# Tuning a nanobody against an acylphosphatase

Target, an acylphosphatase from unclassified Candidatus Peregrinibacteria: MPAYKLKIHGKVQGVFYRDFARKQAEALDISGWAKNDSDGTVTAYIQGEEDKIDYFLVLLWSGPEASKVQNIQKEPSVEDPMITLFEIRYD

Starting nanobody: DVQLQASGGGSVQAGGSLRLSCVASQNISSYSMRGWYRQVPGSQRERVALIVGSYADYAGSVEGRFTISRDNAKNSIYLQMNNLKPEDSAVYYCRANFGGDYWGQGTQVTVSS

In silico complex, binder last:
């Protein structure tokens, strides 16, 4: 199953971005996590079917109403079968 | 390093059509996003359309009038612009995003009433 690591730049903290991502991921059967980084970005790990990941990325580029997404870096990663849900992380 | 070459701009009467093209210097089928943006002088660059895989999304002001598409064999994306309005006048930029973030040089679109 495809897996990716994302780094999301813009006005993406303090705007419910991670909660938005979790809701969309649940609807698309995408597992992983999202966290705020100290540099103002959001980091995410995602895994799911490639077609569903493409649609999820469209939604992430749009973001919730209060956000302004400037850039999303996407890099291949390794699937983790132990991750079965999408969660918000604080670490 | 990827270079993007935008073309197809010009002057047209309101209600007319234009098709913008953007050719990449290398294969862009693996990009996380490809899109079209526009900017009028004194304003921020705004997103017009984007495409990821087979999924497209549009700004509300152009939905139903503009269509983004791709031809991966030609390393190209396109913007078909129909029923053009004076408020569509801007410099249009193509963008491709993956490990890096790449922009074309822009192409001017001018729509007269």
């Amino acid at each position: 199953m495809p897996a990716y690591k994302l780094k999301i730049h813009g006005k993406v903290q303090g705007v419910f971005y991670r909660d938005f991502a979790r809701k969309q991921a649940e609807a698309l059967d995408i597992s992983g996590w999202a966290k705020n980084d100290s540099d103002g970005t959001v980091t995410a790990y995602i895994q799911g079917e490639e077609d569903k990941i493409d649609y999820f990325l469209v939604l992430l580029w749009s973001g919730p109403e209060a956000s302004k997404v400037q850039n999303i870096q996407k890099e291949p990663s390794v699937e983790d079968p132990m991750i079965t849900l999408f969660e918000i992380r604080y670490d | 390093d990827v270079q993007l070459q935008a073309s197809g701009g010009g002057s047209v009467q309101a209600g007319g059509s234009l098709r913008l093209s953007c050719v990449a210097s290398q294969n862009i089928s693996s990009y996380s996003m490809r899109g079209w943006y526009r900017q009028v002088p004194g304003s921020q660059r705004e997103r017009v359309a984007l495409i990821v895989g087979s999924y497209a999304d549009y700004a509300g002001s152009v939905e139903g009038r503009f269509t983004i598409s791709r031809d991966n064999a030609k390393n190209s994306i396109y913007l078909q612009m129909n029923n053009l309005k004076p408020e569509d006048s801007a410099v249009y930029y193509c963008r491709a995003n993956f490990g890096g973030d790449y922009w074309g040089q822009g192409t001017q679109v001018t729509v007269s009433s």

The site joined a helical stretch of the target (Asp51, Asp54, Tyr55, Leu57, Val58, Trp61, Ser62) to a strand from Val69 to Lys74. The binder's CDR2 lay along the helix, while CDR1 and CDR3 reached Trp61 and the strand.

All structures and effects of swaps were inferred by computation, not measured. Numbering is sequential along each chain, not an antibody scheme. Each trial modified the incumbent, the best design so far.

## Trial 1

With serine 32 to aspartate, glycine 53 to arginine and aspartate 101 to glutamate, the predicted grip loosened sharply. Arg53 formed salt bridges with the target's Glu50 and Asp54, but position 32 lost the target's Lys74, and the binder's Leu50 and Val52 each lost a helix contact. The new charge pairs apparently could not compensate.

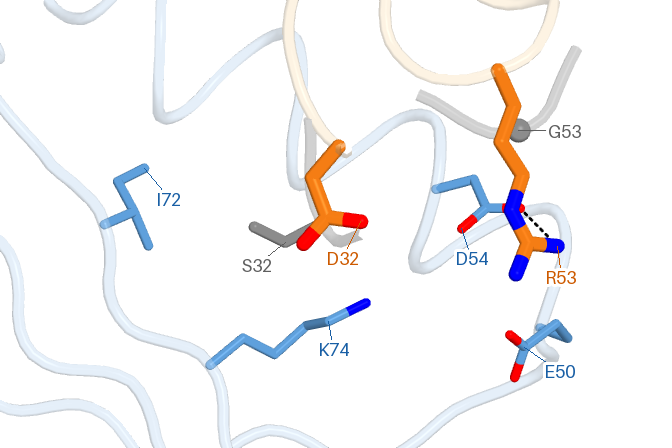
Glycine 53 to arginine and serine 32 to aspartate near target Glu50, Asp54 and Lys74, with old side chains gray, new ones orange and target residues blue. Only one of the repeated predictions is pictured each time, with dashes for its possible hydrogen bonds; the text goes by what most predictions agree on, which may be fewer bonds.

## Trial 2

Changing aspartate 57 to tyrosine in CDR2 greatly decreased expected affinity. Asp57 had touched the target's Val58 and hydrogen-bonded to its Ser62. No reliable pose emerged, so crowding by the ring was only a guess.

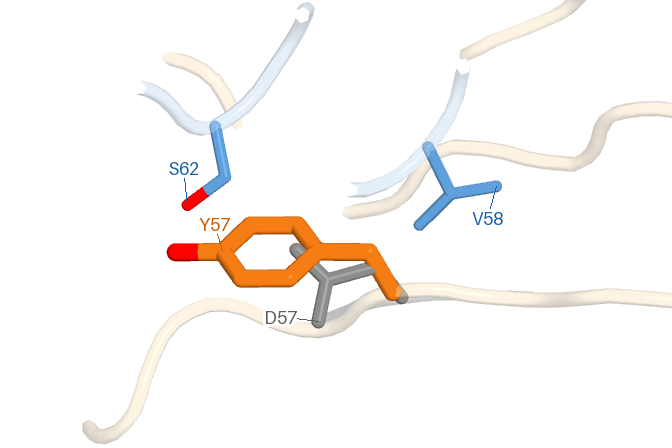
Aspartate 57 to tyrosine beside target Val58 and Ser62.

## Trial 3

Methionine 33 to leucine, valine 52 to lysine and tyrosine 55 to phenylalanine made predicted binding much weaker. The variant could not be placed confidently. Met33 had rested on the target's Trp61, Val52 on its Leu57 and Val58, and the binder's Tyr55 had hydrogen-bonded to its Asp51. Burying a charge or removing that hydroxyl could each have hurt.

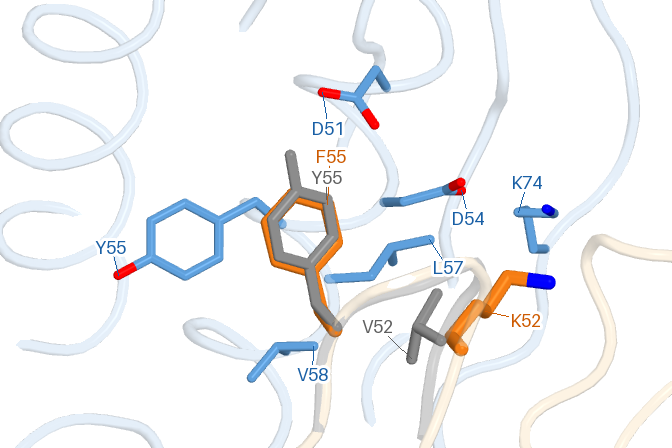
Tyrosine 55 to phenylalanine and valine 52 to lysine, laid onto the earlier pose, near target Asp51, Leu57 and Val58.

## Trial 4

Following arginine 95 to isoleucine, computed affinity fell steeply. The pose became uncertain. In CDR3, Arg95 had lain against the target's Trp61 and hydrogen-bonded to its Gln70 backbone, a double job that a short, nonpolar side chain presumably could not do.

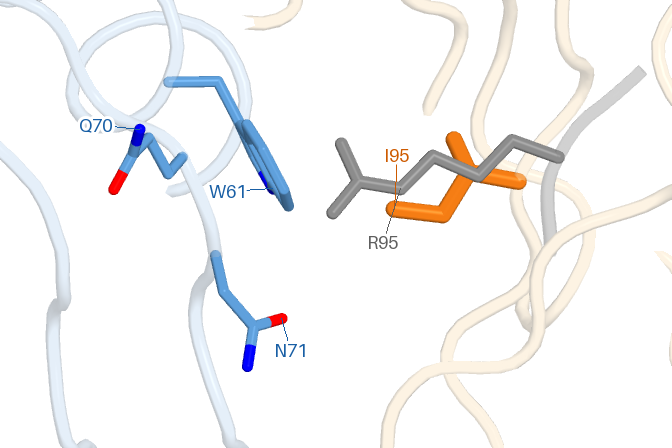
Arginine 95 to isoleucine near target Trp61 and Gln70.

## Trial 5

Serine 32 to aspartate, glycine 53 to arginine and phenylalanine 98 to lysine seemed to hurt modelled binding badly. Arg53 paired with the target's Asp54, but the pose shifted and the packing losses of trial 1 recurred. Neither residue at 98 made steady contact, which cast suspicion on the two repeated swaps.

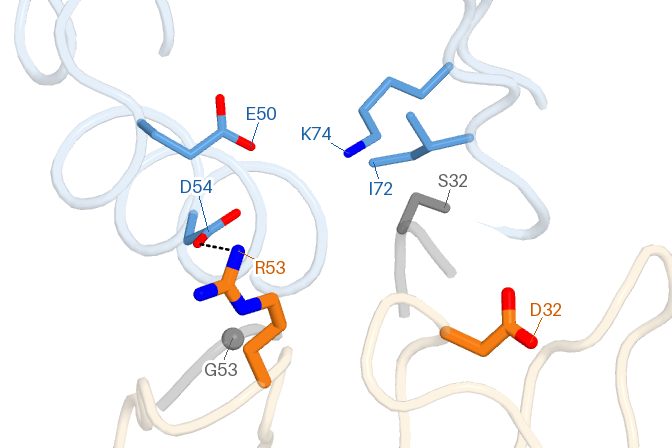
Glycine 53 to arginine and serine 32 to aspartate near target Asp54 and Lys74.

## Trial 6

With phenylalanine 98 to tyrosine, predicted recognition deteriorated severely. No dependable pose remained. Phe98 in CDR3 had no steady hold on the target, so contacts did not explain this.

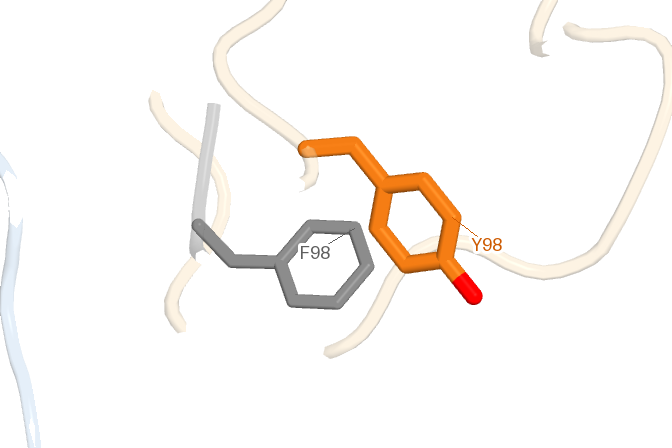
Phenylalanine 98 to tyrosine, with no target residue close enough to draw.

## Trial 7

After tyrosine 31 to isoleucine, arginine 34 to methionine and serine 54 to arginine, the modelled grip tightened. Ser54 in CDR2 had only grazed the target's Asp51, whereas Arg54 formed a salt bridge with it. That was the likeliest cause, though the two CDR1 swaps, which made no steady contact, could have acted indirectly. All three entered the incumbent.

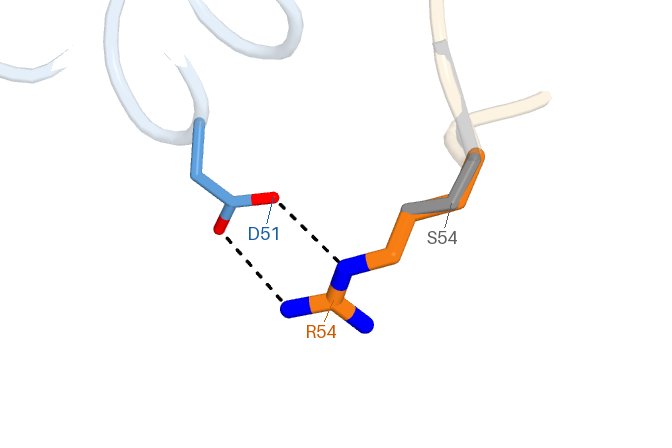
Serine 54 to arginine beside target Asp51.

## Trial 8

Valine 52 to isoleucine increased expected affinity. Ile52 met the same target residues, Asp54, Leu57 and Val58, and its extra carbon probably filled this largely greasy patch better. The swap was kept, although the binder's Asp57 lost its hydrogen bond to the target's Ser62.

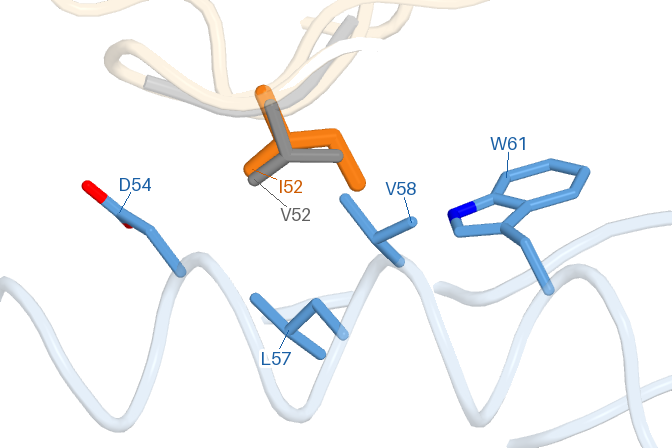
Valine 52 to isoleucine against target Asp54, Leu57 and Val58.

## Trial 9

Leucine 50 to aspartate, tyrosine 55 to isoleucine and aspartate 101 to serine made predicted binding far weaker. No convincing complex formed. Leu50 had covered the target's Val58 and Trp61, poor surroundings for a carboxylate, and isoleucine could not keep tyrosine's hydrogen bond to the target's Asp51. Either might have been responsible.

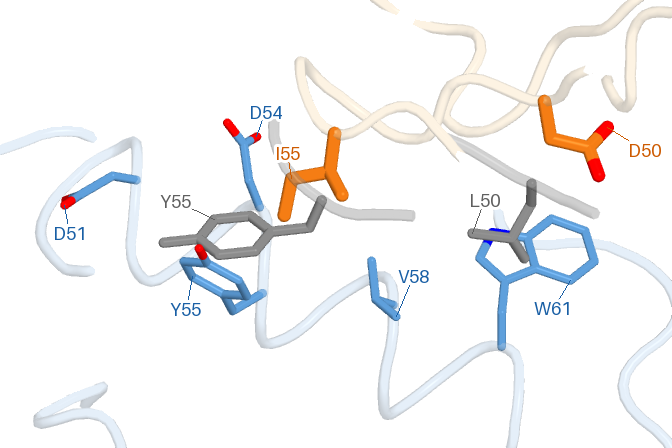
Tyrosine 55 to isoleucine and leucine 50 to aspartate near target Asp51, Val58 and Trp61.

## Trial 10

Following serine 32 to tyrosine, glycine 53 to serine and aspartate 101 to glutamate, computed affinity rose. Ser32 had touched only the target's Lys74. Tyr32 spanned helix and strand, adding packing on Leu57 and hydrogen bonds to Trp61 and the Ile72 backbone. Ser53 hydrogen-bonded to the target's Asp54, while Glu101 merely brushed its Gln70. The binder's Arg47 and Arg95 also gained hydrogen bonds to the strand. All three swaps were carried forward.

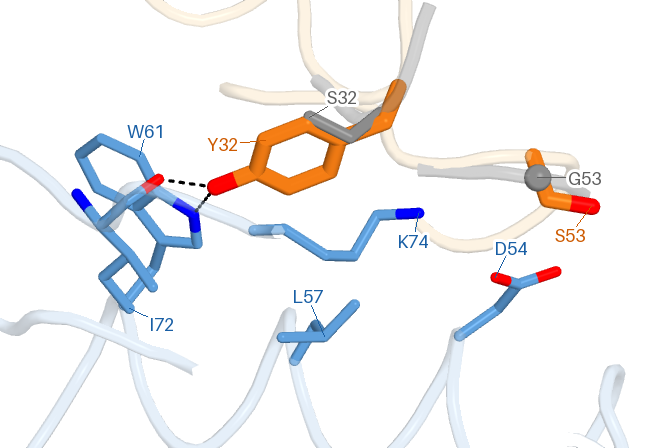
Serine 32 to tyrosine and glycine 53 to serine near target Asp54, Leu57, Trp61, Ile72 and Lys74.

## Trial 11

Tyrosine 32 to leucine, isoleucine 52 to lysine and serine 53 to histidine appeared to damage modelled binding heavily. The placement was unreliable. Leucine could not supply Tyr32's hydrogen bonds, and lysine again put a charge where the target offered Leu57 and Val58, but no swap was isolated.

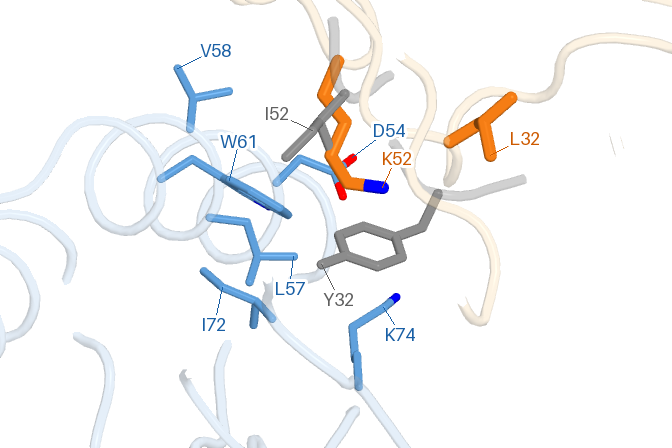
Isoleucine 52 to lysine and tyrosine 32 to leucine near target Leu57, Val58 and Trp61.

## Trial 12

With tyrosine 32 to phenylalanine, predicted recognition deteriorated. The ring still sat against the target's Leu57 and Lys74, but the hydrogen bonds to Trp61 and the Ile72 backbone vanished. Since only the hydroxyl differed, those bonds probably mattered.

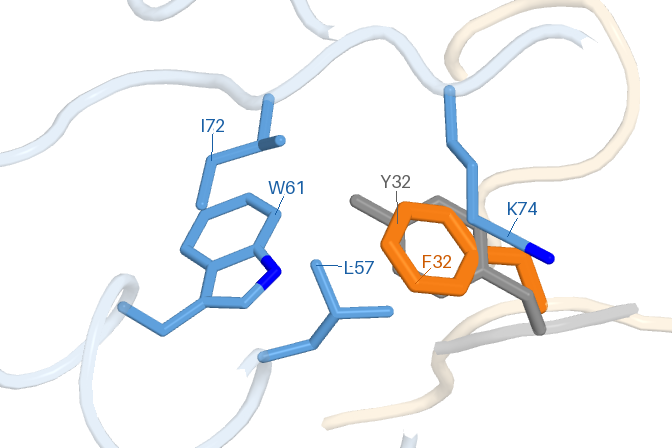
Tyrosine 32 to phenylalanine among target Leu57, Trp61, Ile72 and Lys74.

## Trial 13

After isoleucine 52 to valine, arginine 54 to serine and aspartate 57 to glutamate, the predicted grip loosened. Two retained swaps were undone, shrinking position 52 and removing the salt bridge to the target's Asp51. Glu57 added packing on the target's Ser62, but its own effect could not be separated.

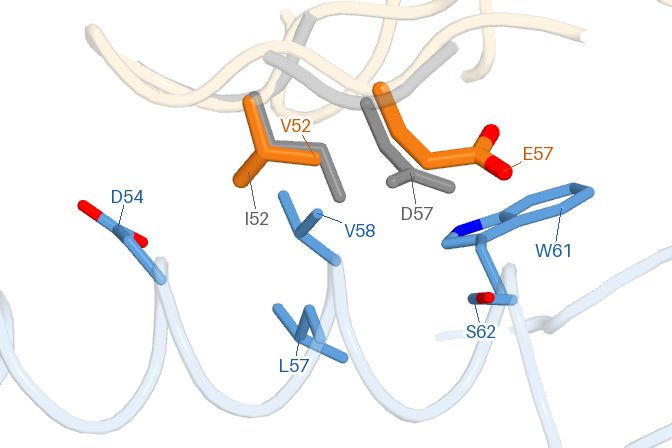
Isoleucine 52 to valine and aspartate 57 to glutamate near target Leu57, Val58 and Ser62.

## Trial 14

Asparagine 97 to tyrosine decreased expected affinity. In CDR3, Asn97 had touched the target's Trp61 and hydrogen-bonded to its Asn71 and Ile72 backbone. Tyr97 traded these for packing on Asn71 and Gln73, apparently a poor exchange on this polar strand.

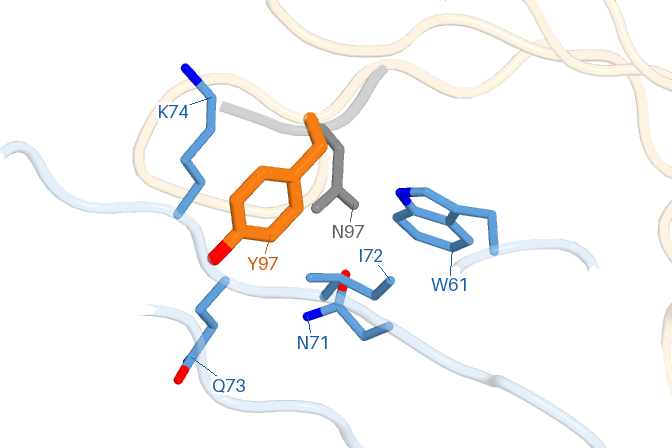
Asparagine 97 to tyrosine near target Trp61, Asn71, Ile72 and Gln73.

## Trial 15

Tyrosine 32 to arginine, serine 53 to arginine and tyrosine 55 to tryptophan made computed binding much weaker. The arginines formed salt bridges with the target's Glu50, Asp51 and Asp54. However, position 32 no longer linked helix and strand, Trp55 touched only the target's Tyr55, and the binder's Arg47 lost both backbone hydrogen bonds. Charge pairing seemed no substitute for fit.

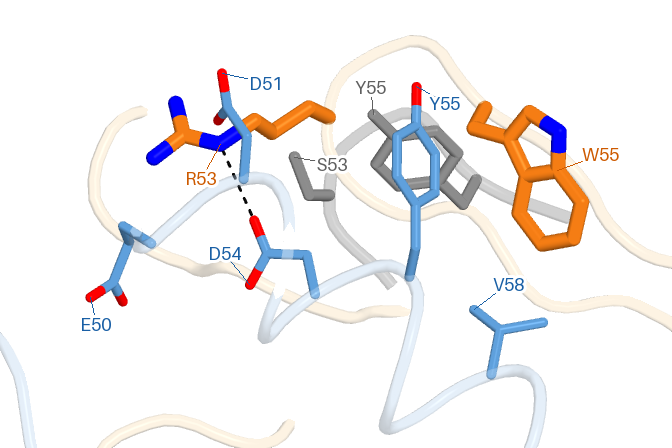
Tyrosine 55 to tryptophan and serine 53 to arginine near target Asp51, Asp54 and Tyr55.

## Trial 16

Following aspartate 57 to tyrosine, arginine 95 to lysine and glutamate 101 to arginine, modelled affinity dropped sharply. Lys95 kept the charge but lost the target's Trp61 and the hydrogen bonds to Gln70 and Asn71, and the binder's Asn97 also let go of Asn71. Arginine's flat guanidinium may have been needed, though Tyr57 had already fared badly alone.

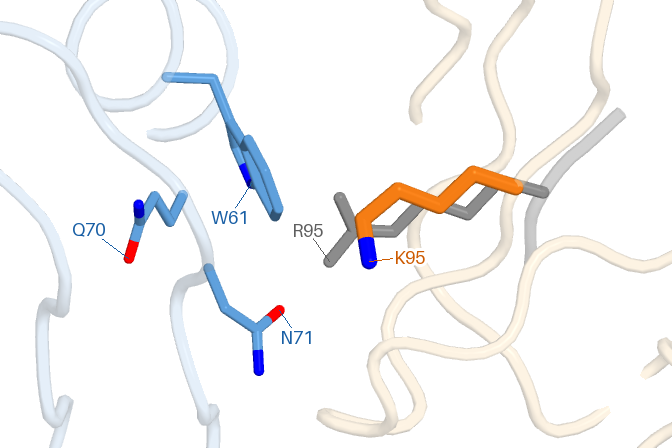
Arginine 95 to lysine near target Trp61, Gln70 and Asn71.

## Trial 17

Asparagine 97 to glutamate seemed not to matter for predicted binding. Glu97 lost the target's Trp61 and Ile72 but, unlike Tyr97, kept a hydrogen bond to Asn71, suggesting that this was the more useful contact. The incumbent stayed.

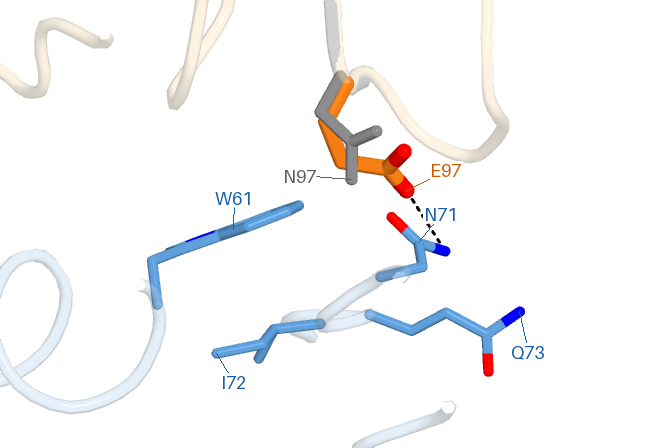
Asparagine 97 to glutamate near target Trp61, Asn71 and Ile72.

## The final design

The best design came from trial 10 and carried Ile31, Tyr32, Met34, Ile52, Ser53, Arg54 and Glu101. Its interface was modelled confidently, and it was predicted to bind far better than the start.

Final nanobody: DVQLQASGGGSVQAGGSLRLSCVASQNISSIYMMGWYRQVPGSQRERVALIISRYADYAGSVEGRFTISRDNAKNSIYLQMNNLKPEDSAVYYCRANFGGEYWGQGTQVTVSS

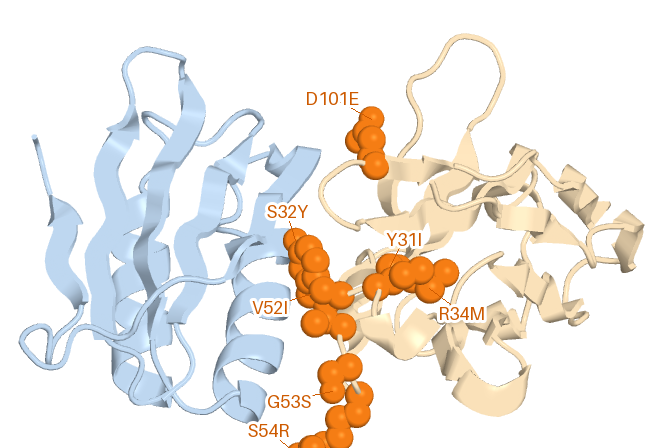
The final complex, with the target pale blue, the binder pale orange and side chains that differ from the start as orange spheres.

## What this target wanted

The predictions favored nonpolar cover for the target's Leu57, Val58 and Trp61, supplied by the binder's Met33, Leu50 and Ile52. Along the strand they favored hydrogen bonding: tyrosine with its hydroxyl at binder position 32, arginine at 95 and a polar partner for the target's Asn71 at 97. Framework Arg47, never varied, added bonds to the target's backbone.

At the helix's acidic end, the favored binder combination was a small Ser53 facing the target's Asp54, with Arg54 and Tyr55 engaging its Asp51, though none was tested alone.

The predictions disfavored tyrosine at binder positions 57, 97 and 98, and isoleucine at 95. Combinations with a charge at 32, 50 or 52, or a bulky residue at 53, also fared badly, even when they added salt bridges.